# Designing a minibinder for a lipoyl-binding domain-containing protein

The target is a lipoyl-binding domain-containing protein from the Terrabacteria group.

Target sequence: MNRERILKLNEMLKASCAGELEVREGDTRIRIRRMPPAPSEPPCSVGSAGDGAGPPAEVDPLVDATIVTAHIVGLFHRGTAPGGAPLVEPGDVVSEGQCLGTIEALRNFTEVSCPVDGTVVGVLVEDGAPVQFGDPLLAVRPK

Starting binder: GPGYYFYIEEEVDGDLLKIEANVSEELAEKIIIEALKKLAKIRKKYPDEKENATVIIVDGKKYAAFIRYLN

Here is the predicted structure of the unmutated complex.
């Protein structure tokens, strides 16, 4: 990547007062950080990611089941951590409030909780896949 | 995949810019540009957020993009 391209990327970050961008897909990781000079200048605030942009479109009711959807933008993991063993499989009996998987966003993990007692019918998203608000994750047939 | 990794550290207009990726430089640049374009549109609607996230599609593949602002 030549200096002209690097300068363009920095200009794009500066235009929105952005300090860090991280892009993820499965094992793919891309991170670009812009660190302004020493604190003689007024600093901007920095926070953690965890909120999605815009409400997602729809849930696909492929079965007579309750669809469990994503509440944030991130990477869906079937376990408690990336590459971890799946917490549930199709056919498993599950309870309301039971952790069915996790969504990872900038080192934060949010549990995906089962909304009803029932049986897992299917897992609709691959382990490590990007998801956004309202994306279908699992189908659970209520008891 | 295996075999792709790069790290760039450059001083640009008084900023220290760091880029790290496990994909090719060409693909990383393409993805960064598309992510920043979409996040800029979201920023216009929600300019006071300290951070945001979105999903982008590049070459038919979905990526989750997370941004932190310095405001």
């Amino acid at each position: 990547m030549n200096r002209e391209r690097i300068l363009k990327l920095n200009e794009m970050l500066k235009a929105s007062c952005a300090g860090e961008l991280e892009v993820r897909e499965g094992d793919t990781r891309i991170r670009i950080r812009r660190m302004p000079p020493a604190p003689s200048e007024p600093p901007c605030s920095v926070g953690s990611a965890g909120d999605g942009a815009g409400p997602p479109a729809e849930v696909d009711p492929l079965v007579d089941a309750t669809i469990v959807t994503a509440h944030i933008v991130g990477l869906f993991h079937r376990g408690t951590a990336p590459g971890g063993a799946p917490l549930v499989e199709p056919g498993d009996v599950v309870s309301e409030g039971q952790c069915l998987g996790t969504i990872e966003a900038l080192r934060n993990f949010t549990e995906v909780s089962c909304p009803v007692d029932g049986t897992v019918v299917g897992v609709l998203v691959e382990d490590g896949a990007p998801v956004q608000f309202g994306d279908p994750l699992l189908a659970v047939r209520p008891k | 995949g295996p075999g792709y990794y790069f790290y760039i550290e450059e001083e640009v207009d008084g900023d220290l810019l760091k880029i790290e990726a496990n994909v090719s430089e060409e693909l990383a640049e393409k993805i960064i540009i598309e992510a920043l374009k979409k996040l800029a549109k979201i920023r216009k609607k929600y300019p006071d957020e300290k951070e945001n996230a979105t999903v982008i599609i590049v070459d038919g593949k979905k990526y989750a993009a997370f941004i932190r602002y310095l405001n």

All structures and outcomes here are predictions, not measurements, and real binding may differ.

## 1. Leucine 36 to aspartate

In the binder's helix, Leu36 rests against the target's Met12, Leu13 and Leu21. Is the aspartate variant predicted to be a stronger binder?

No, it binds about as well in the model, so the starting design remains the template for further mutations. Asp36 keeps Met12 and loses both leucines, but a new hydrogen bond to the target's Ser16 may compensate.

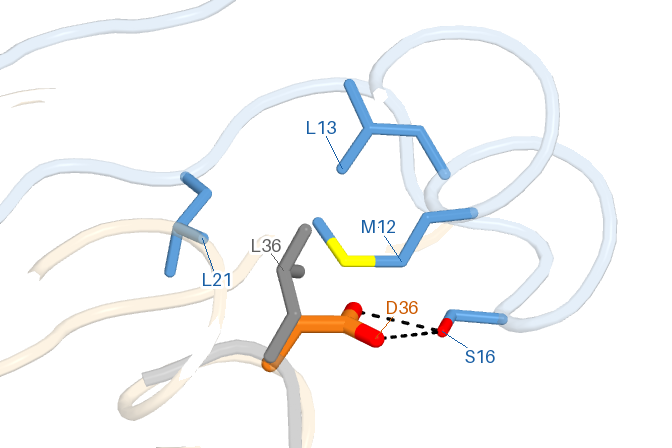
Leucine 36 (gray) to aspartate (orange), with the target's Met12, Leu13, Ser16 and Leu21 in blue. Dashes in these pictures mark polar contacts in a single prediction; the description keeps to bonds found in a majority of the models.

## 2. Isoleucine 42 to leucine

Further along the helix, Ile42 has no lasting contact with the target. Is binding expected to be better with leucine?

No, about the same, and the template stands. Leu42 makes no lasting contact either, so swapping these similar side chains probably leaves the interface undisturbed.

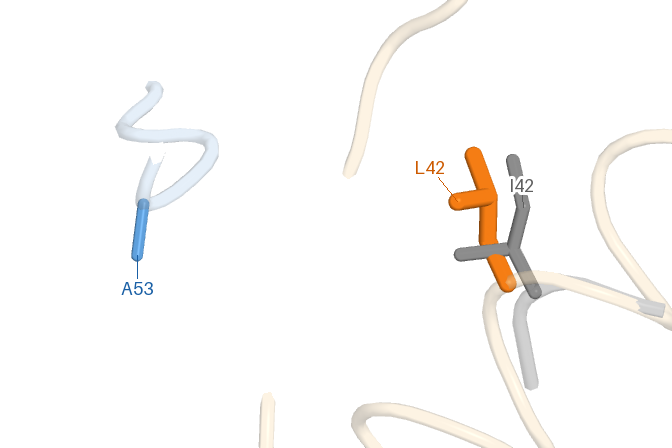
Isoleucine 42 to leucine, with the target's Ala53.

## 3. Glutamate 51 to lysine

Glu51, on the binder's third strand, touches the target's Gly47. Going by predicted binding, do we keep or toss lysine?

Keep; predicted binding improves, and this variant becomes the template. Lys51 forms no stable contact, and the binder's Tyr69 loses the target's Ser16. The charge reversal may matter, but the contacts do not explain the gain.

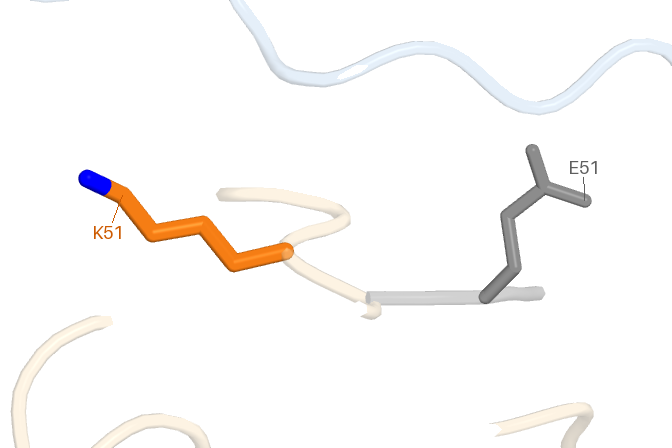
Glutamate 51 to lysine, with the old binder overlaid on the new pose and no target residue in range.

## 4. Valine 55 to isoleucine

Val55, also on the third strand, lies against the target's Gln132. How does isoleucine affect the computed favourability of binding?

It is essentially unaffected, so valine stays. The larger Ile55 also reaches the target's Val73, Pro130 and Val131, which suggests that extra contact with this patch is worth little.

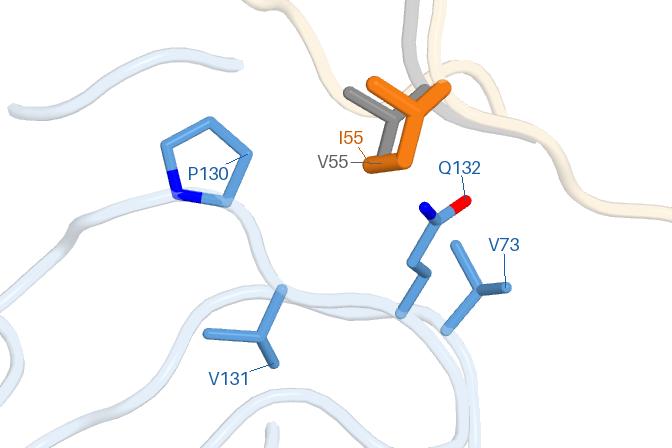
Valine 55 to isoleucine, with the target's Val73, Pro130, Val131 and Gln132.

## 5. Phenylalanine 66 to leucine

On the fourth strand, Phe66 pairs its backbone with the target's Glu22 and touches its Val73, Gly74, Ala105 and Leu106. If leucine were the only difference from the template, would predicted binding remain the same?

No, it would increase, and Leu66 joins Lys51 in the template. The backbone pairing survives while the other contacts go. The binder also lets go of the target's Pro130 and Gln132, and its Tyr69 regains Ser16. Perhaps releasing this outlying patch lets the strand settle better.

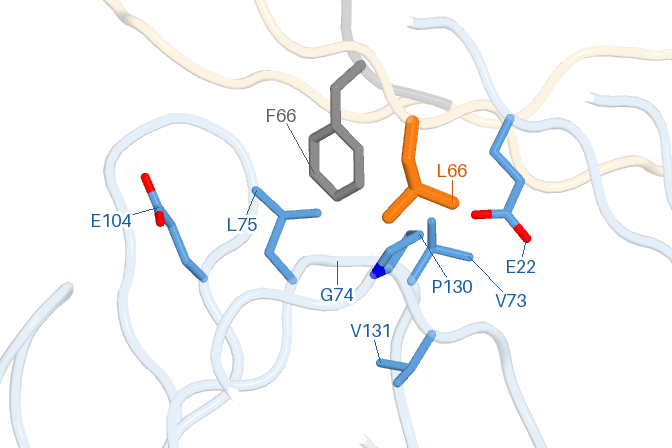
Phenylalanine 66 to leucine, with target residues including Glu22, Val73, Gly74 and Pro130.

## 6. Isoleucine 32 to phenylalanine

The binder's helical Ile32 nestles among the target's Leu9, Leu21, Ile30 and Ile32. Is the modelled binder improved by phenylalanine?

It appears not; predicted binding worsens, and isoleucine stays. Phe32 retains those partners and adds the target's Arg31, but the binder's Glu29 and Ile33 both lose Leu9. The ring probably crowds a snug hydrophobic site.

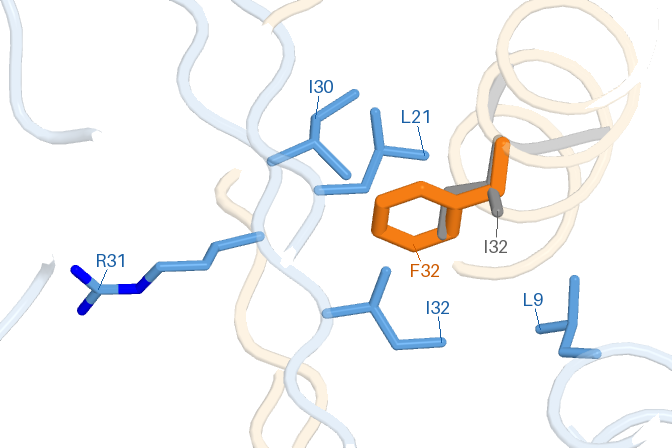
Isoleucine 32 to phenylalanine, overlaid, with the target's Leu9, Leu21, Ile30, Arg31 and Ile32.

## 7. Arginine 68 to glutamate

Arg68, on the fourth strand, makes backbone hydrogen bonds with the target's Gly19 and Glu20, plus a salt bridge to Glu20. Is the glutamate variant expected to bind more strongly?

No, it is predicted to bind about as well, and the template is unchanged. Glu68 puts like charges side by side yet keeps the backbone bonds, which seem to matter more here than the salt bridge.

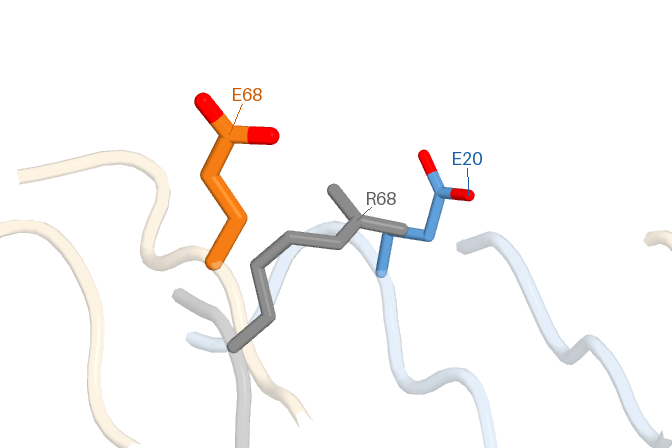
Arginine 68 to glutamate, with the target's Glu20.

## 8. Lysine 61 to phenylalanine

In the template, Lys61 on the fourth strand only grazes the target's Glu25. Does the model bind the target better with phenylalanine?

No, predicted binding is far worse, so lysine stays. Phe61 finds no lasting partner, the binder repositions, and its Glu29 and Ile32 lose the target's Leu9 and Leu21, respectively. Lysine's charge may help orient the binder, although so faint a contact hardly explains the drop.

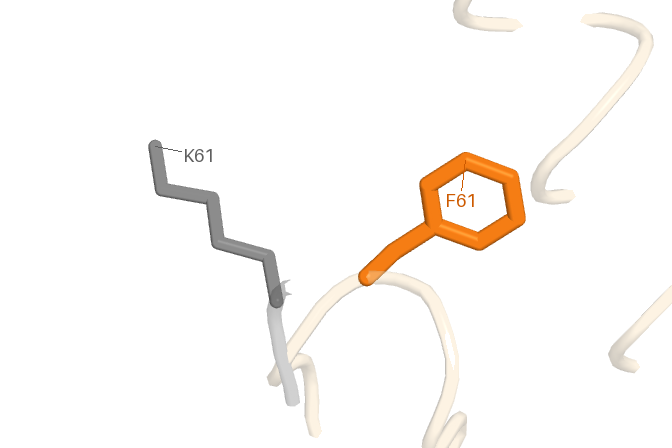
Lysine 61 to phenylalanine, overlaid, with no target residue in range.

## 9. Leucine 36 to tryptophan

The template's Leu36 still meets the target's Met12, Leu13 and Leu21. For predicted binding, is tryptophan one to keep or toss?

Toss; binding worsens in the model. Trp36 hydrogen-bonds to the target's Ser16 and Met12 backbone but loses both leucines, while the binder's Ile32 parts from Leu9 and Leu21. Aspartate gave up the same contacts without penalty, so bulk is the likelier problem.

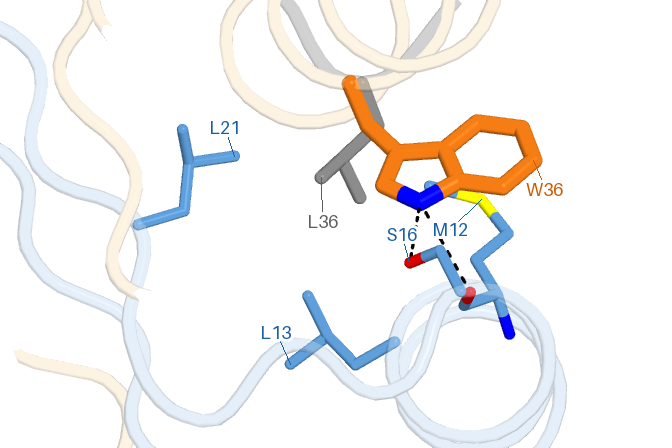
Leucine 36 to tryptophan, overlaid, with the target's Met12, Leu13, Ser16 and Leu21.

## 10. Alanine 28 to glutamate

Ala28, early in the helix, sits against the target's Ile30. What does glutamate do to the computed favourability of binding?

It goes down sharply, and alanine stays. Glu28 still touches Ile30, but the binder's Leu17 loses the target's Asn10 and Ile32, and its Glu29 loses Leu9. A longer, charged side chain probably fits poorly in this tight hydrophobic spot.

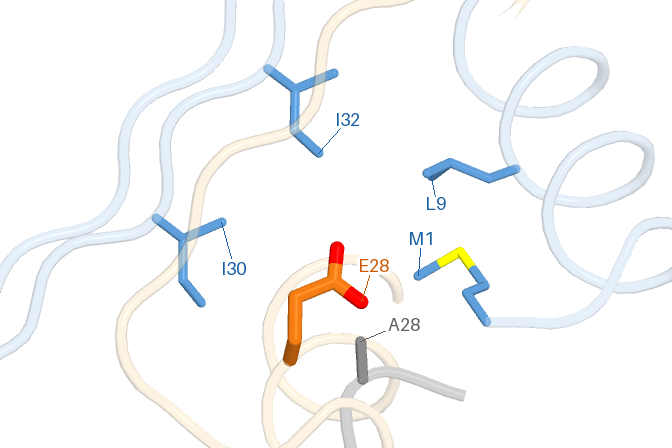
Alanine 28 to glutamate, with the target's Met1, Leu9, Ile30 and Ile32.

## 11. Isoleucine 19 to threonine

Ile19, on the second strand, leans on the target's Ile32. With threonine as the only change, would predicted binding hold steady?

No, it would decrease, so isoleucine stays. Thr19 keeps the contact, but being smaller and polar, it likely covers this hydrophobic partner less well.

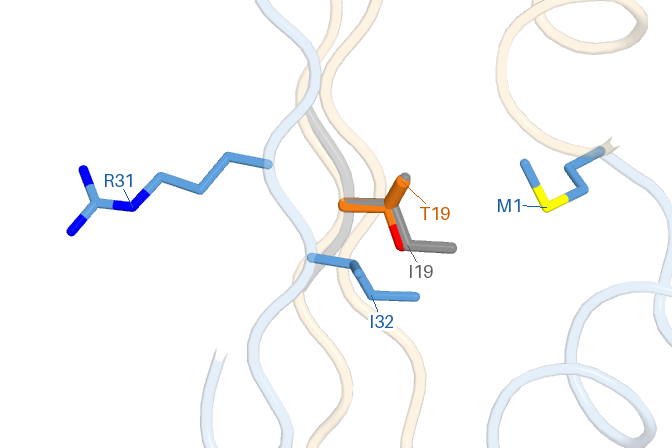
Isoleucine 19 to threonine, overlaid, with the target's Met1, Arg31 and Ile32.

## 12. Glutamate 29 to lysine

From the helix, Glu29 touches the target's Met1 and Leu9 and forms a salt bridge with its Arg5. Does lysine improve this binder in the model?

It appears not; predicted binding is much worse, and glutamate stays. Lys29 loses those contacts and brings a positive charge close to Arg5, while the binder's Ile32 slips off Leu9. Repulsion probably loosens the helix's grip.

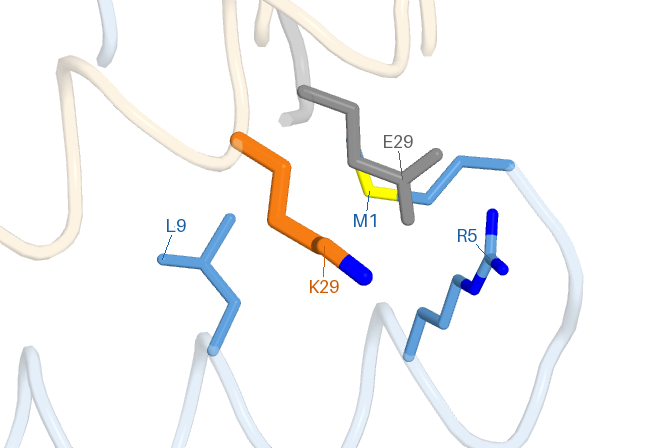
Glutamate 29 to lysine, with the target's Met1, Arg5 and Leu9.

## 13. Alanine 65 to arginine

Ala65, on the fourth strand, lightly brushes the target's Leu21, Glu22 and Val23. Is the arginine variant a stronger binder by prediction?

No, it is modelled as far weaker, so alanine stays. Arg65 only skims Glu22, and the binder sits differently, its Tyr63 and Ile67 losing the target's Val23 and Ala18, respectively. There is probably no room for a long, charged side chain.

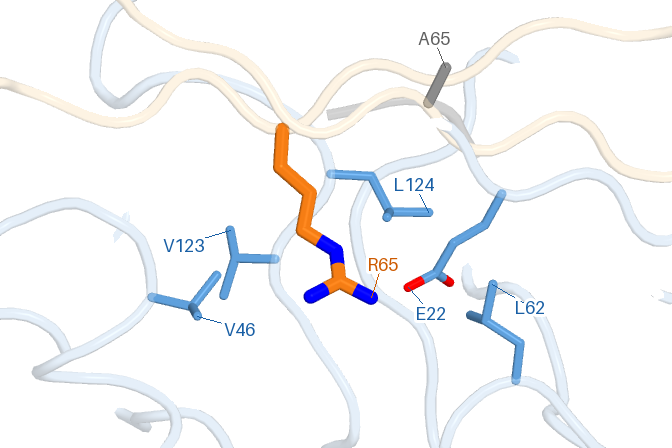
Alanine 65 to arginine, overlaid, with target residues including Glu22, Val46 and Leu62.

## 14. Lysine 61 to leucine

Lys61 has only its faint contact with the target's Glu25. Is the binder predicted to do better with leucine?

No, far worse, and lysine is retained. Leu61 has no lasting contact, the binder moves, and its Leu17 and Lys18 lose the target's Arg34 and Met35, respectively. Both hydrophobic replacements fare alike, suggesting that lysine's charge or polarity matters more than its contacts reveal.

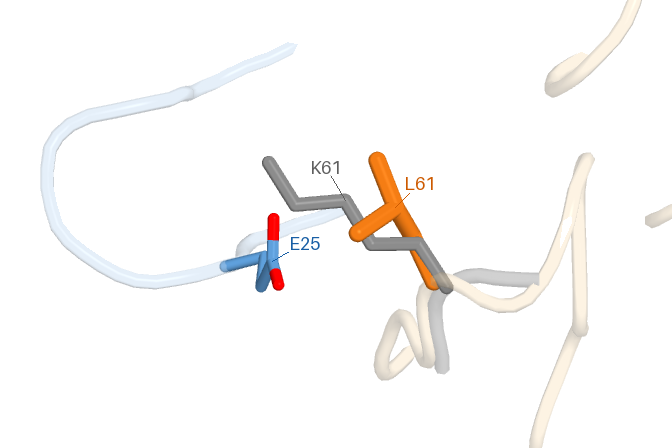
Lysine 61 to leucine, overlaid, with the target's Glu25.

## 15. Alanine 64 to glutamate

Ala64, on the fourth strand, pairs its backbone with the target's Arg24. Judged on expected binding, should glutamate be kept or tossed?

Tossed; predicted binding falls steeply. Glu64 preserves the pairing and adds a salt bridge to Arg24, but the binder's Tyr69 loses the target's Ser16 and Ala18. Accommodating glutamate may disturb the strand's far end, costing more than the bridge provides.

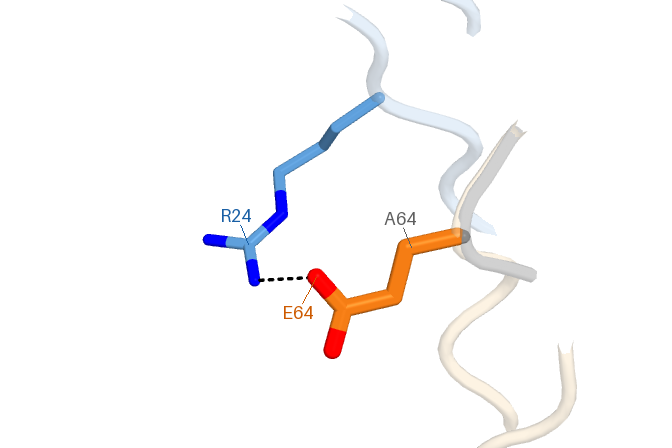
Alanine 64 to glutamate, overlaid, with the target's Arg24.

## 16. Tyrosine 46 to glutamate

Tyr46, in the loop after the helix, has no persistent target contact. How does the computed favourability of binding respond to glutamate?

It drops a long way, and tyrosine stays. Glu46 has no such contact either, yet the binder's Ile67 and Tyr69 both lose the target's Ala18. Tyrosine may support the binder's own fold, though the contacts cannot establish this.

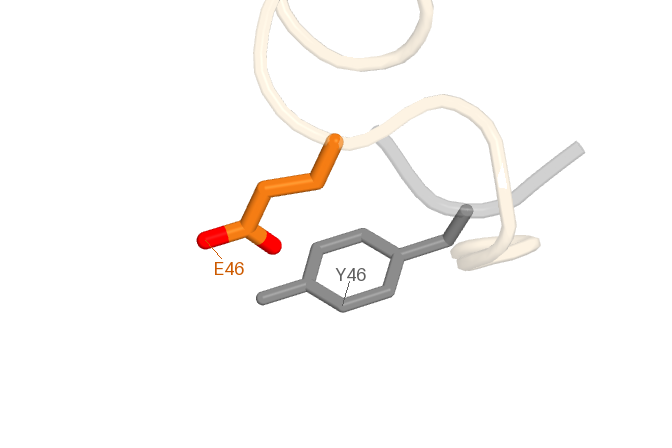
Tyrosine 46 to glutamate, overlaid, with no target residue in range.

## What this target wants

The best design carries glutamate 51 to lysine and phenylalanine 66 to leucine. It is predicted to bind far better than the starting design, with a confidently modelled interface.

Final binder: GPGYYFYIEEEVDGDLLKIEANVSEELAEKIIIEALKKLAKIRKKYPDEKKNATVIIVDGKKYAALIRYLN

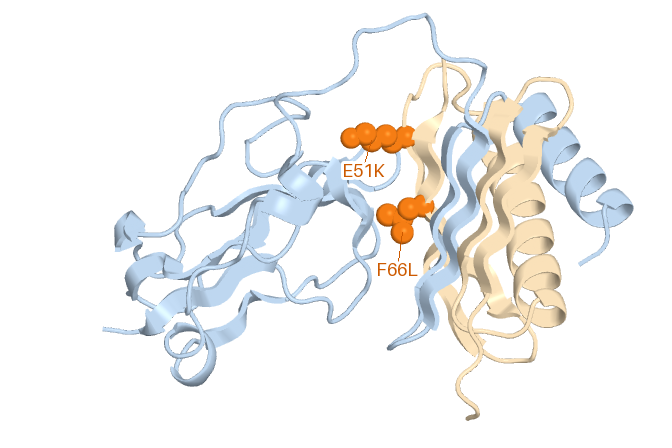
The final complex, with the target pale blue, the binder pale orange and the mutated side chains as orange spheres.

The predictions favor a binder that pairs its backbone with two target strands. Its second strand and the following loop run along the target's Arg29 to Met35, while its fourth strand follows Gly19 to Arg24. Between them, the helix covers a hydrophobic surface that includes the target's Leu9, Met12, Leu21, Ile30 and Ile32.

On the binder, the model prefers isoleucine at 19 and 32, small alanines at 28, 64 and 65, and an acidic residue at 29 facing the target's Arg5. Position 36 accepts leucine or aspartate, and position 68 either charge. Lys51, Leu66, Lys61 and Tyr46 are also favored, although their contacts explain little of why.

The predictions argue against bulky rings at 32 and 36, long charged side chains in place of those alanines, a positive charge at 29 and hydrophobic residues at 61. Extra contact near the target's Val73 and Pro130 brings no predicted gain, and a new salt bridge does not by itself make a better design.